# Shaping a minibinder against CinA

The target is the bacterial damage-inducible protein CinA, or possibly one domain of it: MKNLESLVKQLKGNNIKVAVAESCTGGLLAAELTSIPGSSEFFEIGLITYSNEAKINLLGVKNSTIQQYGAVSENTAKEMALRIRDIANAHIGIAITGIAGPGGGSKDKPVGLVYIGIAMENNILIYKHLFAGNRKNIRKQSVSSAIANSLLLLMEER

The starting design is an 84-residue minibinder: MRERQRRALEAKLARIRAGKTPIAVLFFEILDLAQDGEIDKDQFRELFRALQRAAERRGELPPNIERMSRLYDRFAAEHFDRNQ

Backbone model:
Amino acid sequence: MKNLESLVKQLKGNNIKVAVAESCTGGLLAAELTSIPGSSEFFEIGLITYSNEAKINLLGVKNSTIQQYGAVSENTAKEMALRIRDIANAHIGIAITGIAGPGGGSKDKPVGLVYIGIAMENNILIYKHLFAGNRKNIRKQSVSSAIANSLLLLMEER
Amino acid sequence: MRERQRRALEAKLARIRAGKTPIAVLFFEILDLAQDGEIDKDQFRELFRALQRAAERRGELPPNIERMSRLYDRFAAEHFDRNQ
């Protein structure tokens, strides 16, 4: 909660607009960001692109990116973050794609693998995680990481 | 005071080792401990170095680790060194 409040203060204080694209977190990031009163000052849009088709058709992730690297990949997270920022005409695009489990993992892409993309100004930053815990834990950690890393980036830019 | 600081240090080291919390979240928790006077400068350094090792073990990207290092240095200078 402290990181969320700090992030919101930075966003409001600098008139920064945010848009989010979520997959495995199912809207939890958007829900957290909008849980603070006055969120309409910074929050533009959240898309829950849960299927590959939604990522391609609604968000504009390249079909070739998903075919070549998969929906859970650095490449897909990068495109999701850049695309949601552009769609929203926002300053920051935040994307989350991963495997919350209990199923859906493989040897190469185990349960708990999550990529978070943050697009801001001329930066596109990708955070790869292998989170421990059950489905609920992995989703919560993903949201917490997205918030903390966004705050880290904003504080470093000052 | 010293016992409280030791307990705060040990508790945070345990959380870093447990691997259940995102590295960036732990980083801000360490900053909060220092800001609140719960740990001294040496303990702050010890926690940050433990966090760096954990970040490396978990495969955190080098640019993210470097970003945390720059904020760590800035915080230390502003909070511990300027006030001395």
């Amino acid at each position: 909660m402290k990181n969320l409040e700090s992030l919101v203060k930075q966003l409001k204080g600098n008139n920064i607009k945010v848009a989010v694209a979520e997959s495995c977190t199912g809207g939890l990031l958007a829900a957290e960001l909008t849980s603070i009163p006055g969120s309409s000052e910074f929050f533009e849009i959240g898309l829950i692109t849960y299927s590959n088709e939604a990522k391609i058709n609604l968000l504009g992730v390249k079909n070739s990116t998903i075919q070549q690297y998969g929906a859970v990949s650095e490449n897909t997270a990068k495109e999701m973050a850049l695309r949601i920022r552009d769609i929203a005409n926002a300053h920051i695009g935040i994307a989350i794609t991963g495997i919350a489990g209990p199923g859906g993992g493989s040897k190469d892409k185990p349960v708990g693998l999550v990529y978070i993309g943050i697009a801001m100004e001329n930066n596109i930053l990708i955070y790869k995680h292998l989170f421990a815990g059950n489905r609920k834990n992995i989703r919560k950690q993903s949201v917490s990481s997205a918030i903390a890393n966004s705050l880290l980036l904003l504080m470093e830019e000052r | 005071m010293r016992e409280r600081q030791r307990r705060a240090l040990e508790a945070k080291l345990a959380r870093i080792r447990a691997g259940k919390t995102p590295i960036a979240v732990l980083f801000f928790e360490i900053l909060d401990l220092a800001q609140d006077g719960e740990i001294d400068k040496d303990q702050f350094r010890e926690l940050f170095r433990a966090l760096q090792r954990a970040a490396e073990r978990r495969g955190e990207l080098p640019p993210n680790i470097e970003r945390m290092s720059r904020l760590y240095d800035r915080f230390a200078a502003e909070h511990f060194d300027r006030n001395q």

The site centres on a CinA helix running through Ser144, Ala148, Leu152 and Glu156, flanked by the Leu125–Leu130 strand, Phe131 and Asn3. The binder meets it with its second and fourth helices and nearby loops. Every structure and outcome here is computed, not measured in an experiment.

Each round mutates the current lead, the best design so far, and is judged against it.

## The strand edge and the Phe131 patch

Would Asn64→Lys, in the binder's fourth helix, disrupt binding to the target? Yes, predicted binding is badly disrupted. Lysine keeps asparagine's contact with CinA's Tyr127 and adds a hydrogen bond to its Asn149, so the contacts do not explain the loss. A positive charge may be unwelcome here.

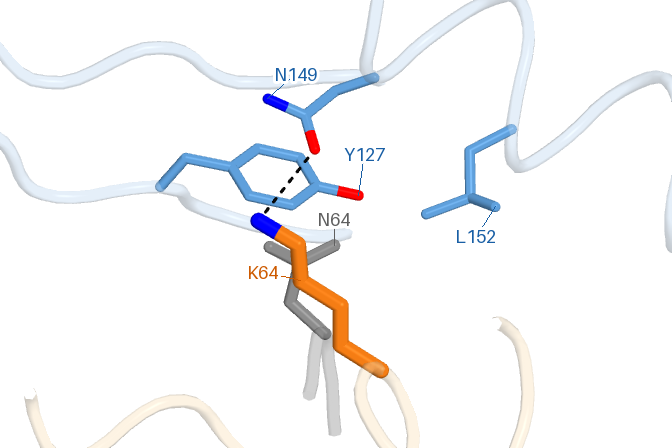
Asn64→Lys near CinA's Tyr127 and Asn149, with the old side chain gray, the new one orange and target residues blue. These views use one predicted model apiece and draw its polar contacts as dashes; the description keeps to bonds found in a majority of the models.

Should Pro22→His, in the loop before the binder's second helix, be considered a gain-of-binding variant? No, it is predicted to lose a great deal of binding. Proline rests against the target's Phe131 and Ser145, whereas the histidine variant cannot be placed reliably. The larger, polar ring may fit poorly.

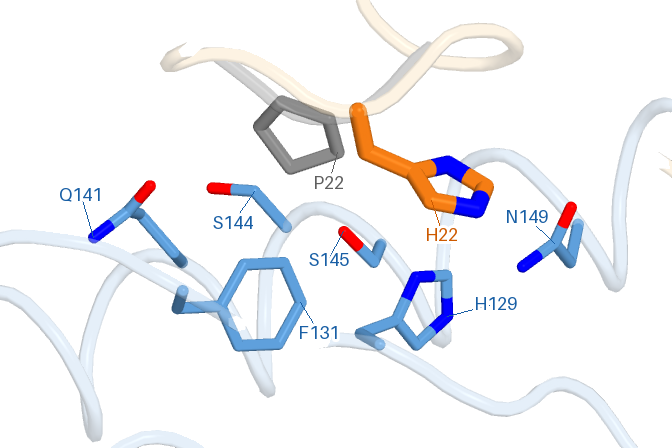
Pro22→His near CinA's Phe131, Gln141 and Ser145.

## The binder's second helix

Could Asp32→Pro cost the binder some of its grip? Yes, the modelled grip loosens. Aspartate only grazes CinA's Lys2, and proline makes no lasting contact. The binder's Phe28 also loses the target's Asn3, perhaps because proline, which lacks a backbone hydrogen to donate, distorts the helix.

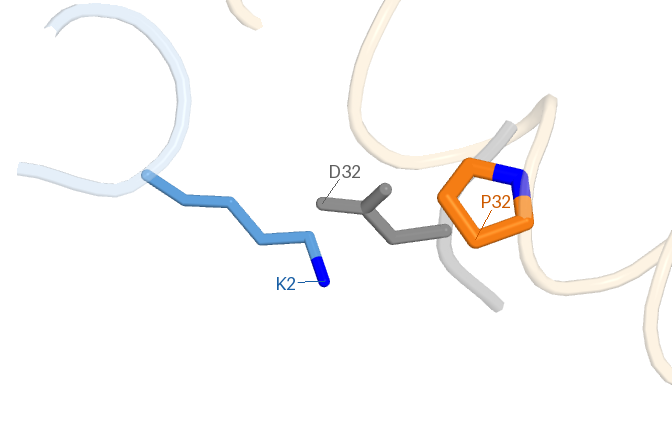
Asp32→Pro near CinA's Lys2.

Would Phe28→Met disrupt binding? No, it enhances predicted binding and becomes the current lead. Methionine keeps phenylalanine's contacts with CinA's Asn3, Leu151, Leu152 and Met155, giving up Ala148. Its flexible chain may let the binder settle better: binder Asn64 and Arg74 gain hydrogen bonds to the target's backbone, although Arg67 and Met68 shed some packing.

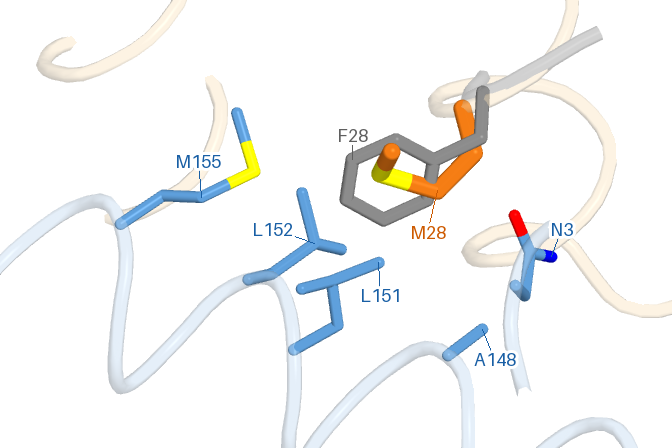
Phe28→Met among CinA's Asn3, Ala148, Leu151, Leu152 and Met155.

Should Asp32→Asn be considered a gain-of-binding variant? Yes, it gains binding in the model and is carried forward. In the current lead, aspartate forms a salt bridge with CinA's Lys2; neutral asparagine simply lies against that residue. The contacts do not explain the gain, but the charge pair appears dispensable.

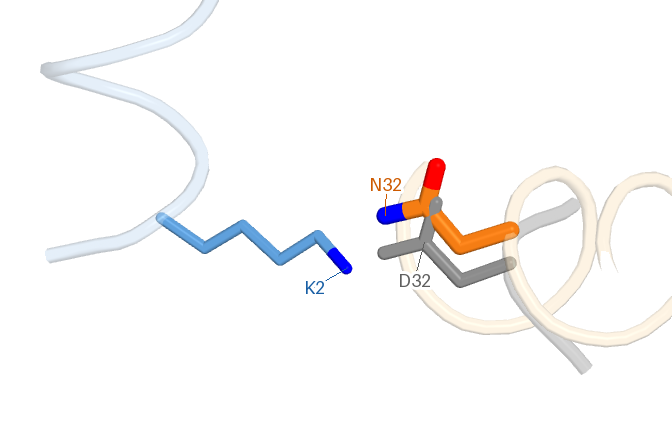
Asp32→Asn beside CinA's Lys2.

## Along the target helix

Could Leu71→Ile, in the fourth helix, cost the binder some grip? Yes, the predicted grip weakens. Leucine touches CinA's Met155, while isoleucine meets Leu152 and Glu156 instead. The binder's Arg67 gains a salt bridge to that glutamate as Arg74 loses packing against it. Branching close to the backbone may suit this helical position less well.

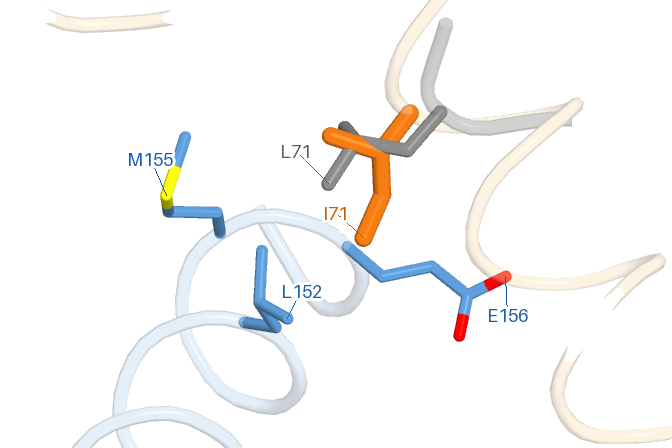
Leu71→Ile near CinA's Leu152, Met155 and Glu156.

Would Val25→Leu, in the second helix, disrupt binding? Yes, computed binding falls sharply. Both side chains touch CinA's Ser144, but with leucine the binder's Pro22 loses the target's Gln141 and Ser145. The longer chain probably props this end of the binder away.

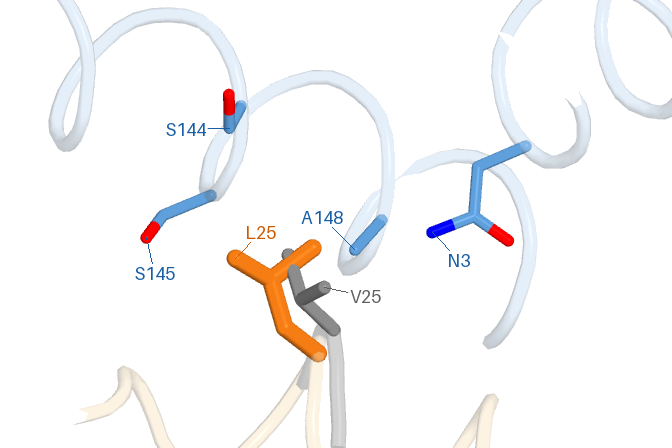
Val25→Leu near CinA's Ser144, Ser145 and Ala148.

## The binder's loops and the strand edge

Should Pro22→Tyr with Glu60→Tyr be considered a gain-of-binding variant? No, the pair is predicted to lose binding heavily. In the current lead, Pro22 nestles against CinA's Phe131, Gln141 and Ser145, and Glu60 hydrogen-bonds to its His129. The variant has no dependable modelled arrangement. Either bulky ring could be responsible.

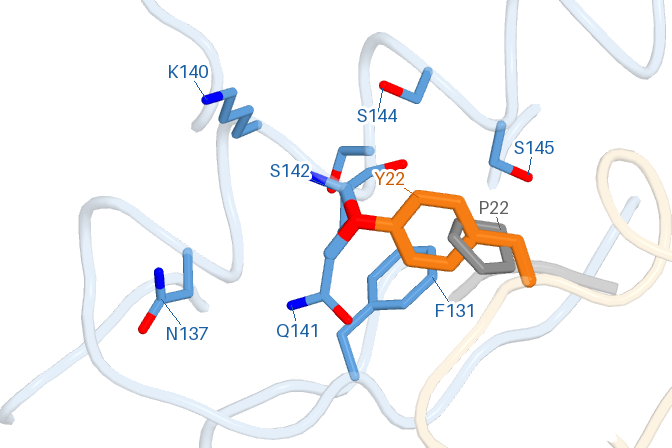
Pro22→Tyr near CinA's Phe131, Gln141 and Ser145.

Could Pro22→Gln with Asn32→Glu cost the binder some grip? Yes, the modelled grip loosens greatly. Gln22 keeps CinA's Phe131 and Ser145 and hydrogen-bonds to the backbone of its Gln141 and Ser145, while Glu32 restores the salt bridge to its Lys2. However, binder Ala24 and Val25 lose the target's Asn149 and Ser144, respectively. The new polar bonds may not compensate for a close fit, though neither mutation can be blamed alone.

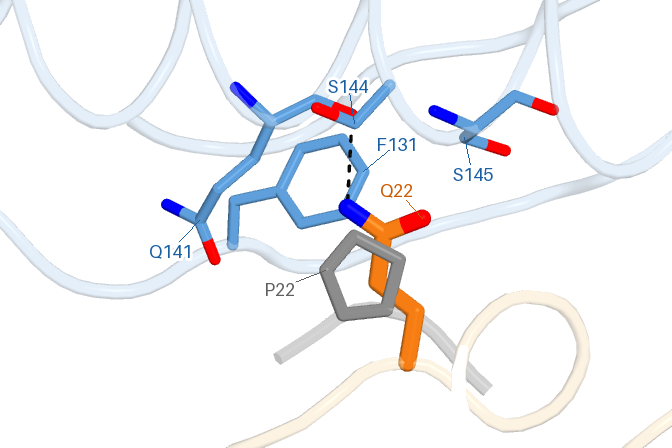
Pro22→Gln beside CinA's Phe131, Gln141 and Ser145.

Would Lys12→Leu with Asn64→Gln disrupt binding? No, predicted binding improves, and both mutations enter the current lead. Position 12, in the first helix, makes no stable target contact before or after. The longer Gln64 stays against CinA's Tyr127 and shifts its hydrogen bond from the backbone of Ile126 to that of Lys128. Binder Leu61 and Leu71 pick up the target's Glu74 and Leu152, respectively. Glutamine is the plausible contributor, but it is never tested alone.

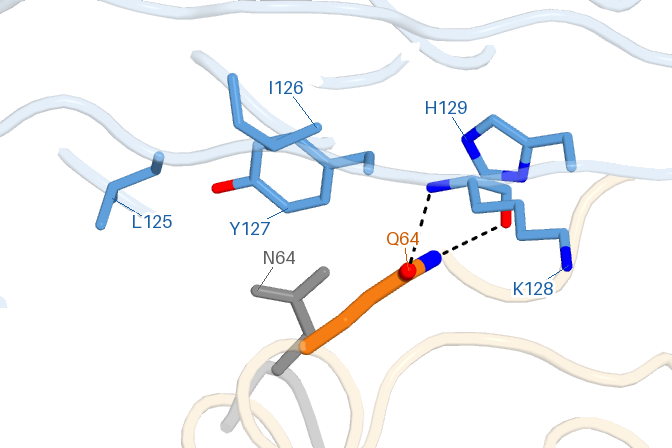
Asn64→Gln along CinA's Ile126, Tyr127 and Lys128.

## Around Ser144 and Ala148

Should Ala24→Leu, in the second helix, be considered a gain-of-binding variant? No, it loses much of its predicted binding. Alanine touches only CinA's Ala148, while leucine also reaches Asn149 and Leu152. Yet binder Pro22 loses the target's Ser145, Phe27 loses Leu152, and Met28 trades Asn3 for Ala148. Despite new hydrogen bonds from the binder's backbone to Asn3, the extra bulk seems to unseat the helix.

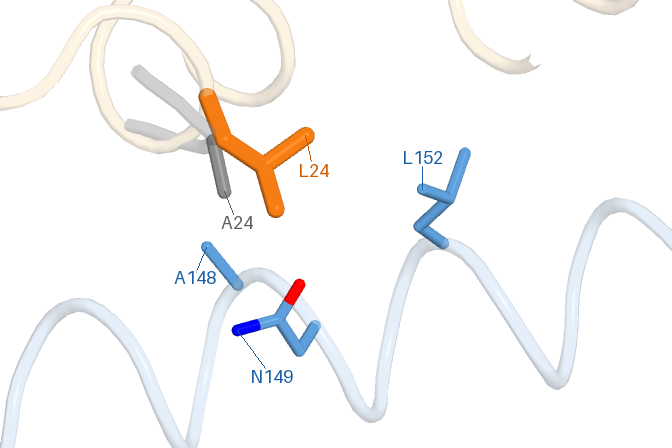
Ala24→Leu against CinA's Ala148, Asn149 and Leu152.

Could Ala24→Ile cost the binder some grip? Yes, the computed grip loosens, though less than with leucine. Isoleucine spreads from CinA's Ala148 to Ser145, Asn149 and Leu152. Binder Phe27 keeps its contact this time, but Pro22 loses the target's Ser145, Met28 loses Asn3 and Glu60 loses its bond to His129. Crowding again seems likely.

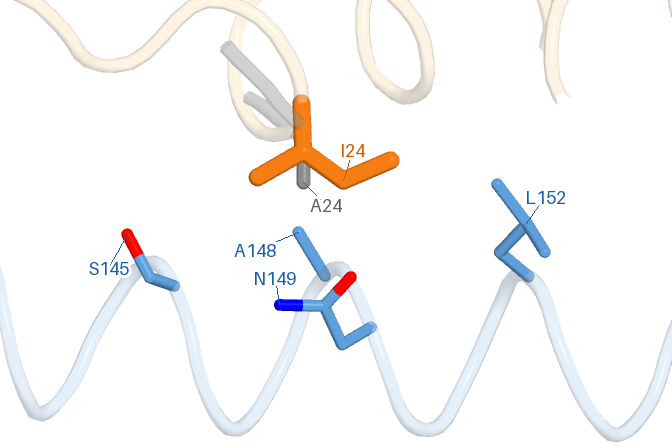
Ala24→Ile against CinA's Ser145, Ala148, Asn149 and Leu152.

Would Pro22→Ala disrupt binding? Yes, severely, according to the prediction. Alanine keeps CinA's Phe131 and Ser145 but not Gln141, and binder Glu60 and Leu61 lose contacts with the target's strand. Since small and large replacements both fare poorly, proline's particular shape and backbone rigidity probably matter.

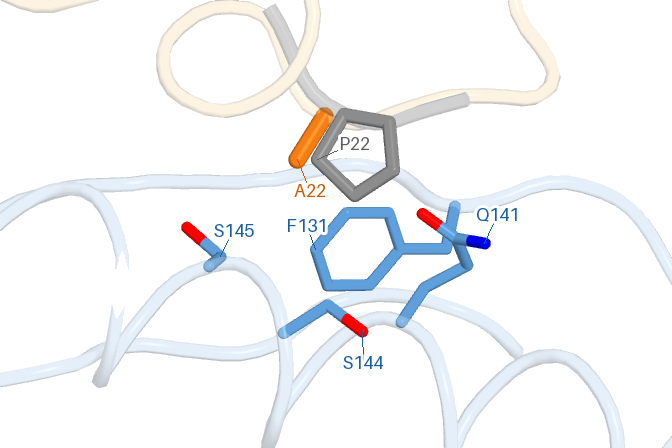
Pro22→Ala near CinA's Phe131, Gln141 and Ser145.

Should Val25→Leu with Glu78→Arg be considered a gain-of-binding variant? No, a large loss of binding is predicted. In the fourth helix, Arg78 hydrogen-bonds to the backbone of CinA's Arg158, where glutamate had no lasting contact. Leu25 still touches the target's Ser144, but binder Pro22 again loses Gln141 and Ser145, and Ala24 loses Ala148. This echoes the earlier round with leucine alone, suggesting that arginine cannot offset it.

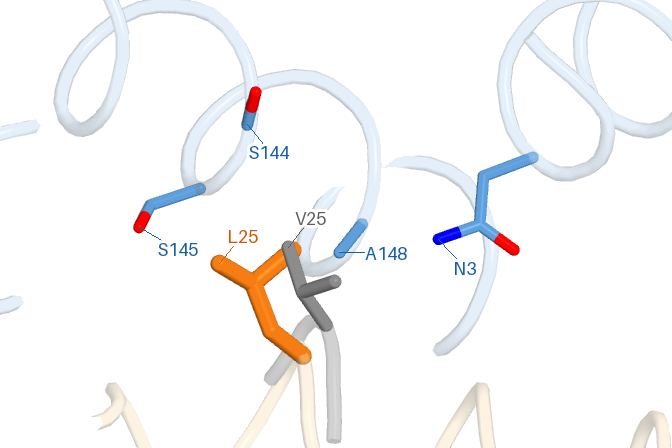
Val25→Leu near CinA's Asn3, Ser144, Ser145 and Ala148.

Could Ala24→Ile with Leu71→Val cost the binder some grip? Yes, the predicted grip slackens markedly. Ile24 again spreads around CinA's Ala148, and Val71 keeps leucine's contact with the target's Leu152 while adding Glu156. Binder Pro22, Phe27 and Met28 each lose a contact. Ile24 alone is less damaging, so valine, shorter and branched near the backbone, probably adds to the loss.

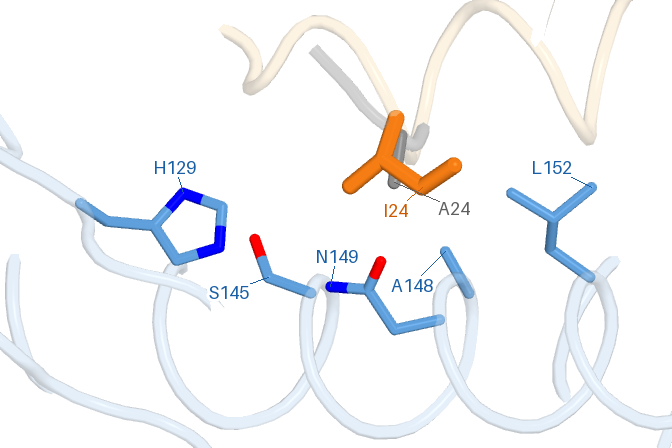
Ala24→Ile near CinA's Ser145, Ala148, Asn149 and Leu152.

## The whole interface

The best design carries Lys12→Leu, Phe28→Met, Asp32→Asn and Asn64→Gln. It has a confidently modelled interface and is predicted to bind far better than the start.

Its sequence is: MRERQRRALEALLARIRAGKTPIAVLFMEILNLAQDGEIDKDQFRELFRALQRAAERRGELPPQIERMSRLYDRFAAEHFDRNQ

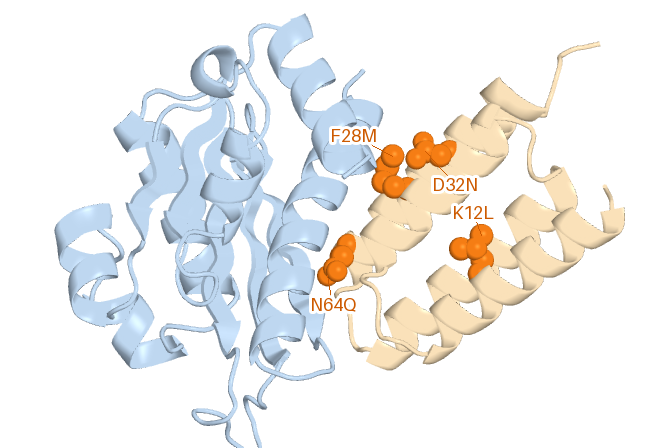
The final complex, with CinA pale blue, the binder pale orange and side chains that differ from the start as orange spheres.

What does this target want from a binder? The predictions favor a compact face against CinA's helix: proline at binder position 22 by Phe131, alanine at 24 opposite Ala148, and valine at 25 against Ser144. Farther along, they favor flexible, hydrophobic methionine at 28 and leucine at 71, which join Phe27 around the target's Leu152.

At the edges, they favor neutral amides: asparagine at 32 and, less certainly, glutamine at 64. The binder's Glu60, Leu61 and Arg67 also engage the target's strand, and Arg74 bonds to the backbone of CinA's Met155 and Glu156, though their individual worth is untested.

The predictions argue against replacing Pro22, enlarging 24 or 25, or using proline at 32, lysine at 64, or isoleucine or valine at 71. On this surface, an added contact tends not to pay when it displaces its neighbours.